# Designing a nanobody against the flagellar protein FliT

The target is FliT from Enterobacterales: MDNDVMALIDELLISNAKLRQQANAGEWDVFLDESVAYTMGMRTLCDIDLSQLAQHNKTSVSARLATLLENDALLTRAIQGRLSTISTELSAMRKTSSVAKSYTAV

The starting binder is a 116-residue nanobody: QLQLVESGGGLVQAGGSLRLSCTASGSHRLMGWFRQGPGKEREFVAYIYTSSGITYYADSVKGRFTISRDNAKNTLYLQMNSLKSEDTAVYYCAASEGLLFTNLVWGKGTRVTVSS

Modelled complex:
């Protein structure tokens, strides 16, 4: 149990870093696939009863968990930033389509 | 080969039971079942961590389905009880060498049809 919990957190940290890189790079197809795995792993972690950890592992798990929660917040900000960019791009696309219709309607 | 082979699919009446099997070649740390119903996206059903035995279930199957593994046979099972028409789908075995469902190896699927 304890080793699987620590390994799960470590893999979630790696997945989080991939997601942030993919969001910043606009690689949304791979982001969506990775985000499903990340979300499933985060849900598993949330459902694990951490009070059952051996005392000597609690400090190590706590440190990993703190880092993961910080990085999850960074991921949330990266997603929000991308949503703003997509909104701007959609607005530009609607303006471009409107201009094209005006041009061809002559 | 280093493959996943599902079996146990078939036609069953609503309220009935069915047991799916998935035989794996090689060692995997995370194994699970997904399904794809007619006209639907592939969806998660259940998974198990092969070392710890920790399991997780989709809400739609919790209490009705049981995932288990025989480590000696390297075989994953899904016991499906109280089957509903909504459970009609192709069921896929999936495995990962890590603890997340990334870079998965998939089986070819086994069809389950639940009739009324």
């Amino acid at each position: 149990m304890d080793n699987d919990v620590m390994a799960l957190i470590d893999e979630l940290l790696i997945s989080n870093a991939k997601l942030r890189q993919q969001a910043n790079a606009g690689e949304w197809d791979v982001f969506l696939d990775e985000s499903v795995a990340y979300t499933m792993g985060m849900r598993t972690l949330c459902d694990i009863d951490l009070s059952q950890l051996a005392q000597h592992n609690k400090t190590s798990v706590s440190a990993r968990l703190a880092t993961l929660l910080e990085n999850d917040a960074l991921l949330t900000r990266a997603i929000q930033g991308r949503l703003s960019t997509i909104s701007t791009e959609l607005s530009a696309m609607r303006k471009t389509s409107s201009v094209a219709k005006s041009y061809t309607a002559v | 080969q280093l493959q996943l082979v599902e079996s146990g699919g078939g036609l069953v009446q609503a309220g009935g039971s069915l047991r799916l099997s998935c035989t794996a070649s090689g060692s995997h740390r995370l194994m699970g079942w997904f399904r794809q119903g007619p006209g639907k996206e592939r969806e998660f059903v259940a998974y198990i961590y092969t070392s710890s035995g920790i399991t997780y279930y989709a809400d739609s199957v919790k209490g009705r389905f049981t995932i288990s593994r025989d480590n000696a046979k390297n075989t994953l099972y899904l016991q499906m009880n109280s089957l509903k028409s909504e459970d009609t789908a192709v069921y896929y075995c999936a495995a990962s060498e890590g603890l997340l469902f990334t870079n998965l190896v998939w089986g070819k699927g086994t069809r389950v049809t639940v009739s009324s």

Residues are numbered sequentially along each chain, not by an antibody scheme. Nothing here is measured in a lab: all structures and outcomes are computed.

The site is mostly helical. One stretch of FliT presents acidic D4 and E11 beside nonpolar A7, L8 and L12, and meets binder S52, L99 and L100. Another presents M40, R43, T44 and I48, and meets binder F44, Y47, Y49, I54, Y56 and F101.

Each candidate is made from, and compared with, the best design so far, called the reference. Mutations carry forward only when a candidate becomes the reference.

## Y49F and F101G

Problem: True or false: Y49F with F101G strengthens predicted binding.

Solution: False; predicted binding gets weaker. In the reference, binder Y49 rests against target T44 and binder F101 against target M40, but the candidate cannot be placed reliably. One mutation removes a hydroxyl and the other a whole side chain, and this pairing cannot separate their effects.

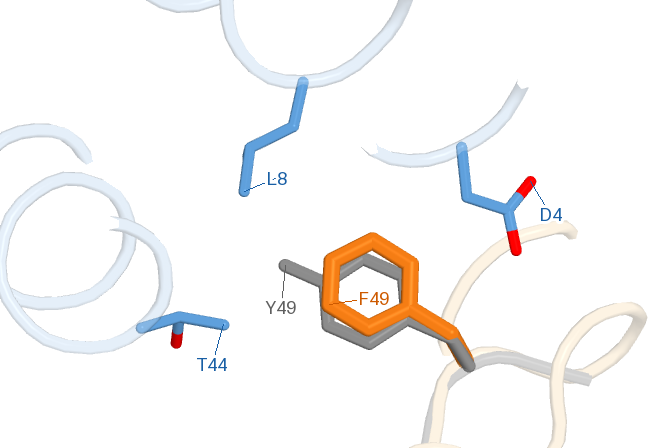
Y49F laid onto the earlier pose, with the old side chain gray, the new one orange and target D4, L8 and T44 blue. The close-ups each come from a single predicted structure, whose polar contacts are dashed; a bond that most other predictions lack is treated as absent in the text.

## L100W

Problem: Is the L100W candidate predicted to bind more strongly than the reference?

Solution: No, it is predicted to be weaker. Binder L100 lies against target E11 and L12 while its backbone hydrogen-bonds to E11. With tryptophan, no dependable pose emerges, perhaps because the rigid double ring is too bulky here.

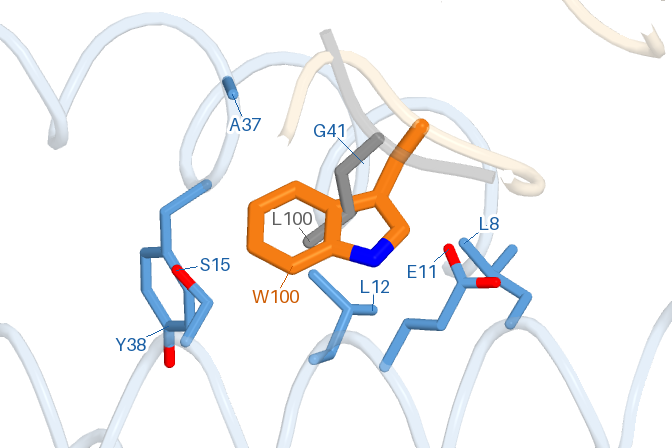
L100W with nearby target residues, including L8, E11 and L12.

## T50W

Problem: Determine whether predicted binding rises after T50W.

Solution: Yes, predicted binding rises, and this candidate becomes the reference. Neither threonine nor tryptophan at binder position 50 keeps a consistent contact with FliT, so the contacts do not explain the gain.

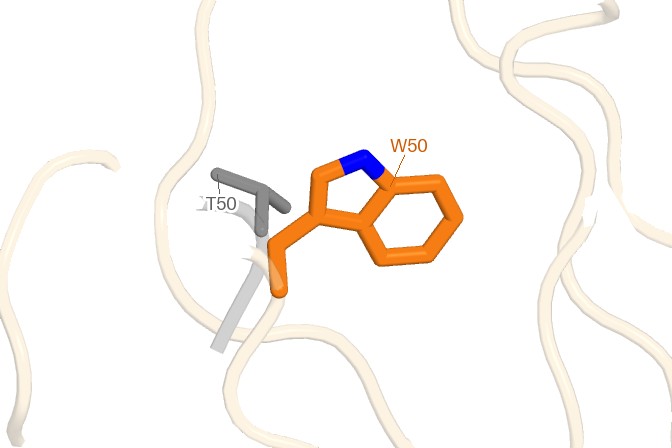
T50W, with no target residue close enough to draw.

## F101G

Problem: True or false: F101G alone strengthens modelled binding.

Solution: False; modelled binding gets much weaker. The ring of binder F101 meets target M40, and without it the pose is uncertain. Glycine removes nonpolar surface and loosens the backbone, either of which could explain the loss.

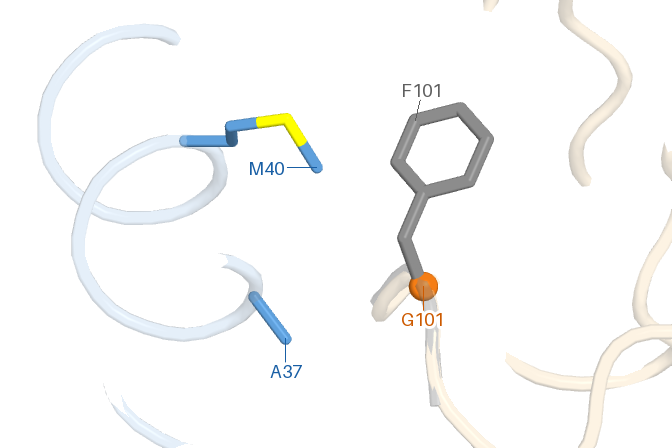
F101G beside target A37 and M40.

## Y47A

Problem: Is the Y47A candidate expected to be a stronger binder than the reference?

Solution: No, it is expected to be weaker. Binder Y47 leans on target M40 and hydrogen-bonds to both the M40 backbone and T44. Alanine lacks the ring and hydroxyl for these jobs, which probably explains why the candidate finds no clear placement.

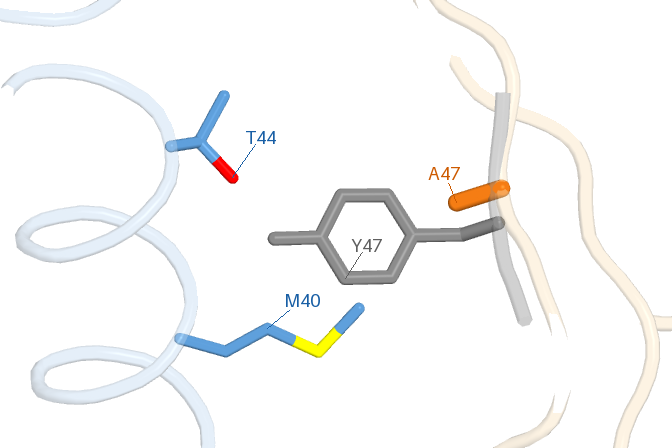
Y47A beside target M40 and T44.

## L100Y

Problem: Determine whether computed affinity rises after L100Y.

Solution: No, computed affinity falls sharply. The fit of binder L100 against target E11 and L12 gives way to an unreliable pose. Together with L100W, this suggests that the spot suits a branched aliphatic side chain better than a large, flat ring.

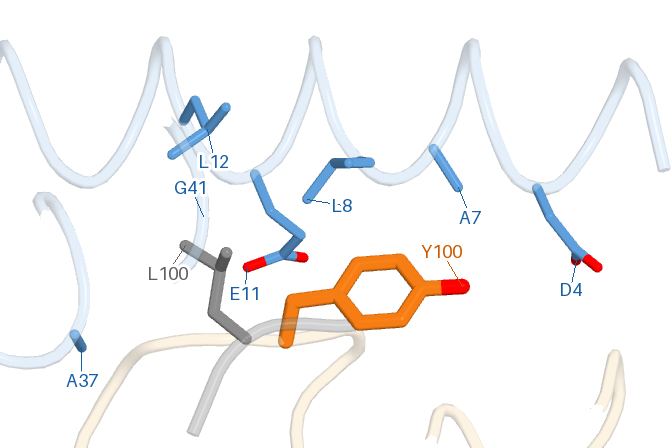
L100Y among target residues including L8, E11 and L12.

## R29I and S51H

Problem: True or false: R29I with S51H strengthens predicted binding.

Solution: False; predicted binding gets far weaker. Binder R29 only grazes target D4 and A7, and binder S51 grazes D4, yet the candidate has no convincing pose. Losing a positive charge near D4 may matter, as may the bulk of histidine, but neither is tested alone.

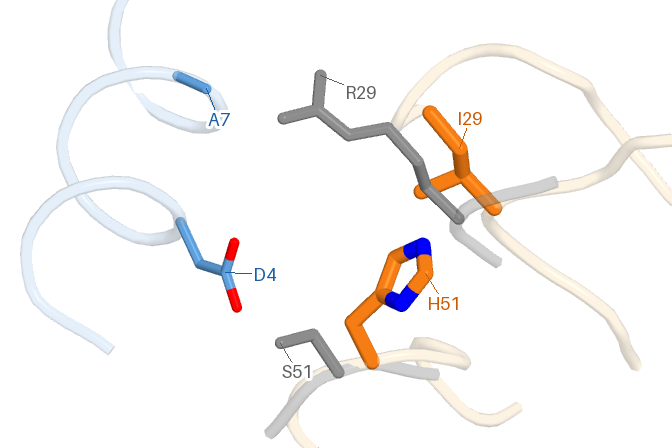
R29I and S51H near target D4 and A7.

## R29Y and S51D

Problem: Is the candidate with R29Y and S51D predicted to bind more strongly than the reference?

Solution: No, it is predicted to be much weaker. The same light contacts with target D4 and A7 are at stake, and placement again becomes uncertain. The pair removes a positive charge and adds a negative one near D4, so repulsion is a plausible cause.

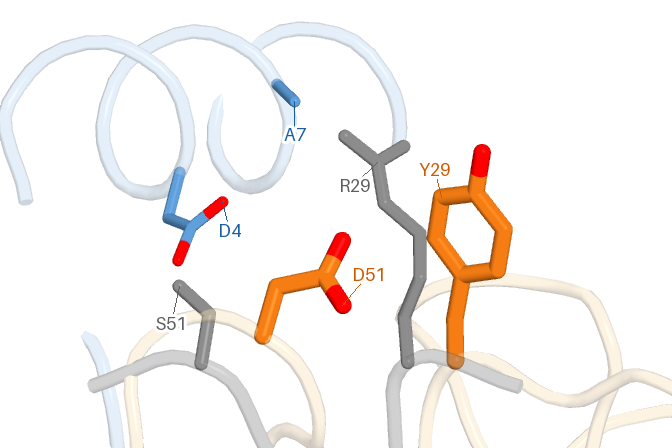
R29Y and S51D near target D4 and A7.

## Y47V

Problem: Determine whether modelled binding rises after Y47V.

Solution: No, modelled binding falls, and no trustworthy pose remains. Valine offers more nonpolar surface than alanine but cannot replace the hydrogen bonds from binder Y47 to target M40 and T44. Both replacements suggest that tyrosine's reach, its hydroxyl or both are useful.

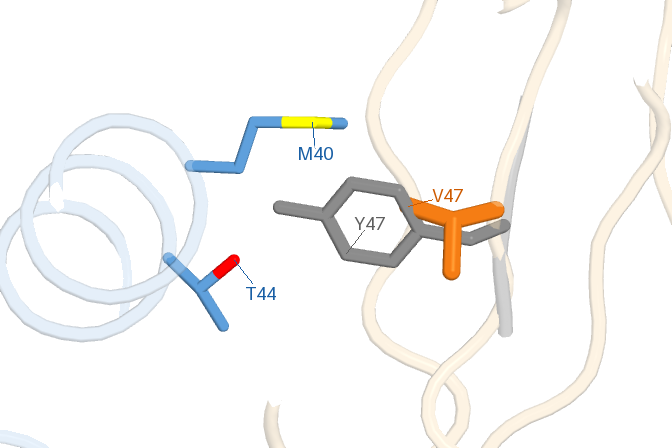
Y47V beside target M40 and T44.

## Y49F

Problem: True or false: Y49F alone strengthens predicted binding.

Solution: True, predicted binding improves greatly, and the reference now carries Y49F and T50W. Binder Y49 rests only on target T44, whereas F49 also reaches D4 and L8. Nearby, binder S52 gains contact with target M1, along with backbone and side-chain hydrogen bonds to D4.

Shedding the hydroxyl may let the ring settle against nonpolar L8 without burying a polar group. The result also points to F101G as the liability in the earlier pair, although that candidate lacks T50W.

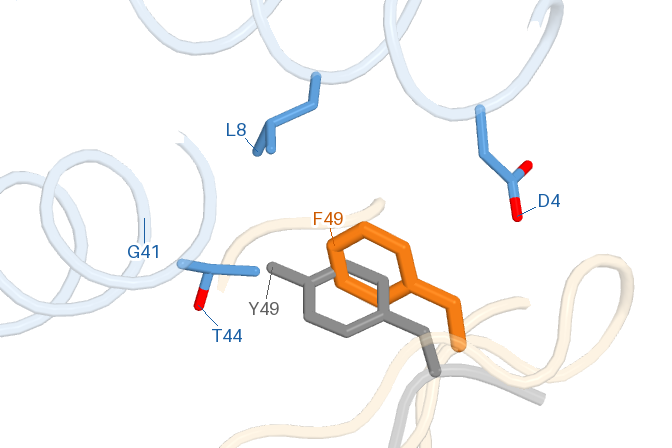
Y49F with target D4, L8, G41 and T44.

## G98P

Problem: Is the G98P candidate expected to be a stronger binder than the reference?

Solution: No, it is expected to be far weaker. Binder G98 only brushes target E11, but its neighbours L99 and L100 both hydrogen-bond to E11 through their backbones. Proline restricts backbone angles and may distort this loop, which would account for the unresolved pose.

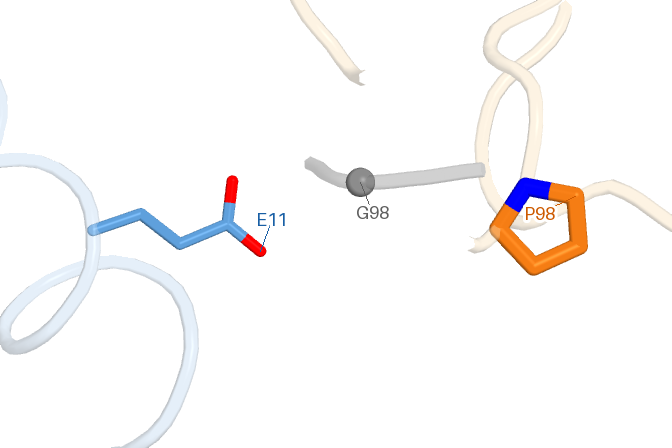
G98P laid onto the earlier pose, beside target E11.

## L100P

Problem: Determine whether computed affinity rises after L100P.

Solution: No, computed affinity falls steeply, and the binder cannot be positioned with confidence. Proline has no backbone NH to donate to target E11, and its compact ring is unlikely to reach target L12 as leucine does. Being nonpolar is apparently not enough here.

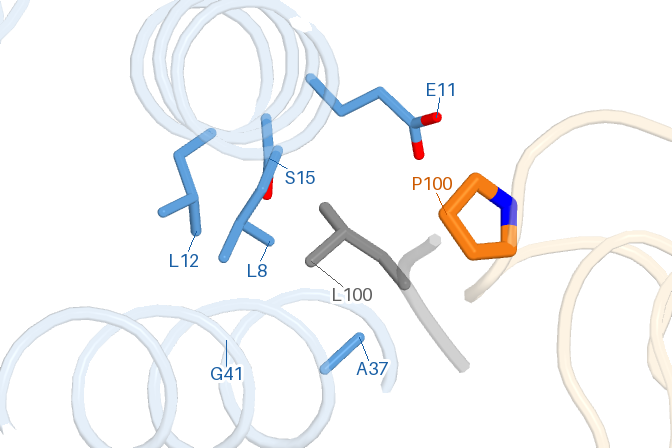
L100P laid onto the earlier pose, near target residues including E11 and L12.

## R29L and G98E

Problem: True or false: R29L with G98E strengthens modelled binding.

Solution: False; modelled binding gets much weaker, with no settled pose. In the current reference, binder R29 forms a salt bridge with target D4, which leucine cannot make. G98E meanwhile puts an acid where glycine skims target E11. Either charge change could be responsible.

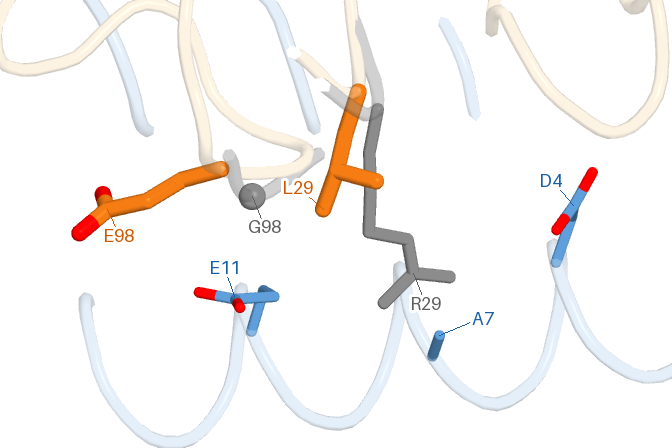
R29L and G98E with target D4, A7 and E11.

## S52D

Problem: Is the S52D candidate predicted to bind more strongly than the reference?

Solution: No, it is predicted to be far weaker. Binder S52 sits against target M1 and D4 and hydrogen-bonds to D4 through both backbone and side chain, while D52 keeps only a faint contact with M1. Binder S51 picks up a hydrogen bond to D4, but binder F49 loses its contact there. Swapping a hydroxyl donor for a carboxylate probably repels D4.

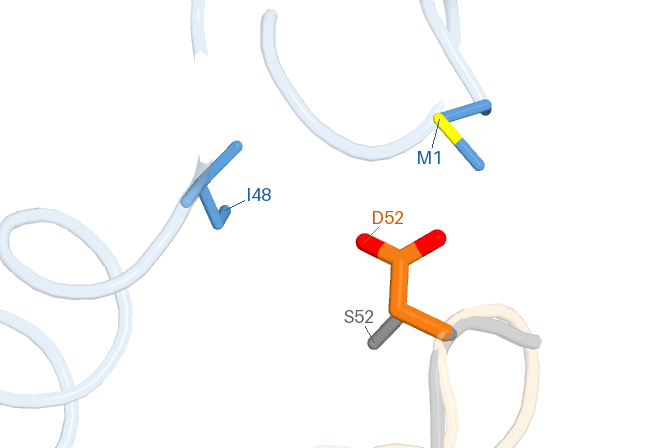
S52D near target M1 and I48, with the old binder laid onto the new pose.

## F49W and G98R

Problem: Determine whether predicted binding rises after F49W with G98R.

Solution: No, predicted binding falls a long way, despite new contacts. Binder W49 keeps target D4, L8 and T44 and adds I48. Binder R98 turns a glancing contact with target E11 into a salt bridge, but also comes close to the like charge of target K18.

Elsewhere, packing is lost between binder Y47 and target M40, and between binder Y56 and target T44. Repulsion, a shift caused by the larger ring, or the loss of glycine's flexibility may outweigh the gains.

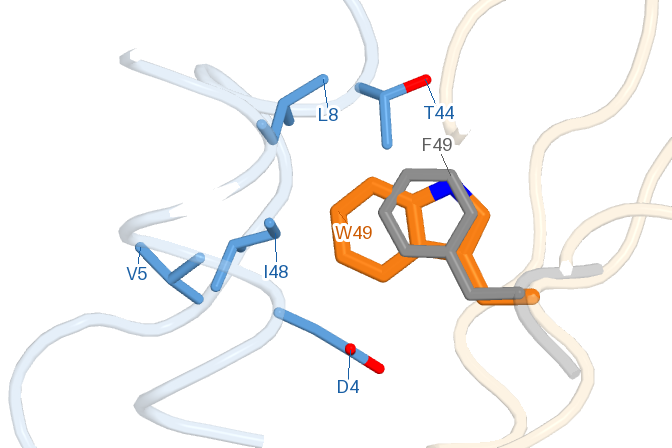
F49W with target D4, V5, L8, T44 and I48.

## F101L and T102L

Problem: True or false: F101L with T102L strengthens predicted binding.

Solution: True, predicted binding improves, and both mutations join the reference. Binder T102 hardly reaches target E34 and A37, whereas L102 nestles against both. Binder L101 only brushes A37 and M40, giving up phenylalanine's firmer contact with M40, and binder Y47 also stops packing there. The new nonpolar contact may more than repay these losses, but neither mutation can be credited alone.

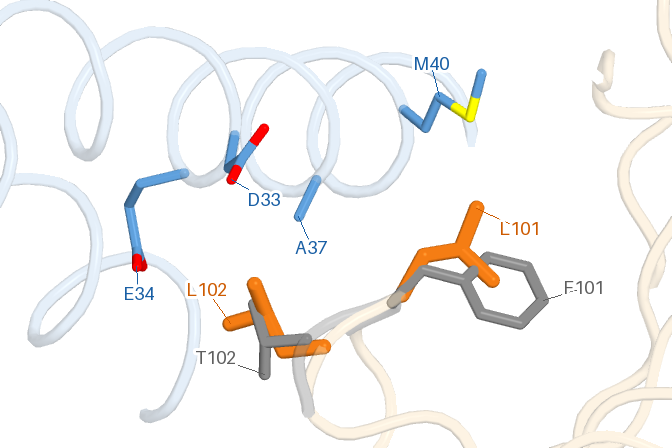
F101L and T102L with target D33, E34, A37 and M40.

## The resulting design

The best design carries Y49F, T50W, F101L and T102L. Its interface is modelled with confidence, and its predicted binding is far better than that of the starting nanobody.

Its sequence is: QLQLVESGGGLVQAGGSLRLSCTASGSHRLMGWFRQGPGKEREFVAYIFWSSGITYYADSVKGRFTISRDNAKNTLYLQMNSLKSEDTAVYYCAASEGLLLLNLVWGKGTRVTVSS

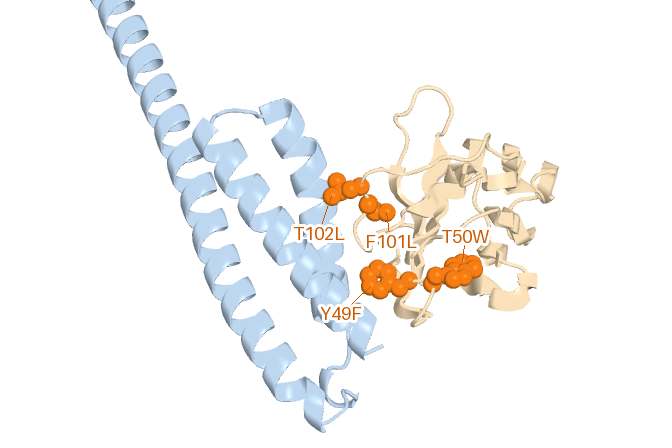
The whole final complex, with FliT pale blue, the binder pale orange and the side chains changed by Y49F, T50W, F101L and T102L as orange spheres.

## What FliT wants from a binder

Around target D4, the predictions favor hydrogen-bond donors and positive charge, supplied by binder S52 and R29. Around target E11, they favor backbone hydrogen bonds from binder L99 and L100, with glycine kept at 98. Those leucines also cover target A7, L8 and L12.

Near target T44, the predictions favor two different aromatics: a hydrogen-bonding tyrosine at binder position 47 and a phenylalanine at 49. Binder F44, I54 and Y56 cover target M40, I48 and R43, though no alternatives are tested. Leucines at binder positions 101 and 102 are favored as a pair, and tryptophan at 50 helps for reasons the contacts do not reveal.

In the binder, the predictions argue against small side chains at 47, aspartate at 52, proline at 98 or 100, large aromatics at 100 and glycine at 101. Replacing R29 or S51, enlarging F49 and adding charge at 98 also look unfavorable, though that evidence comes only from paired mutations.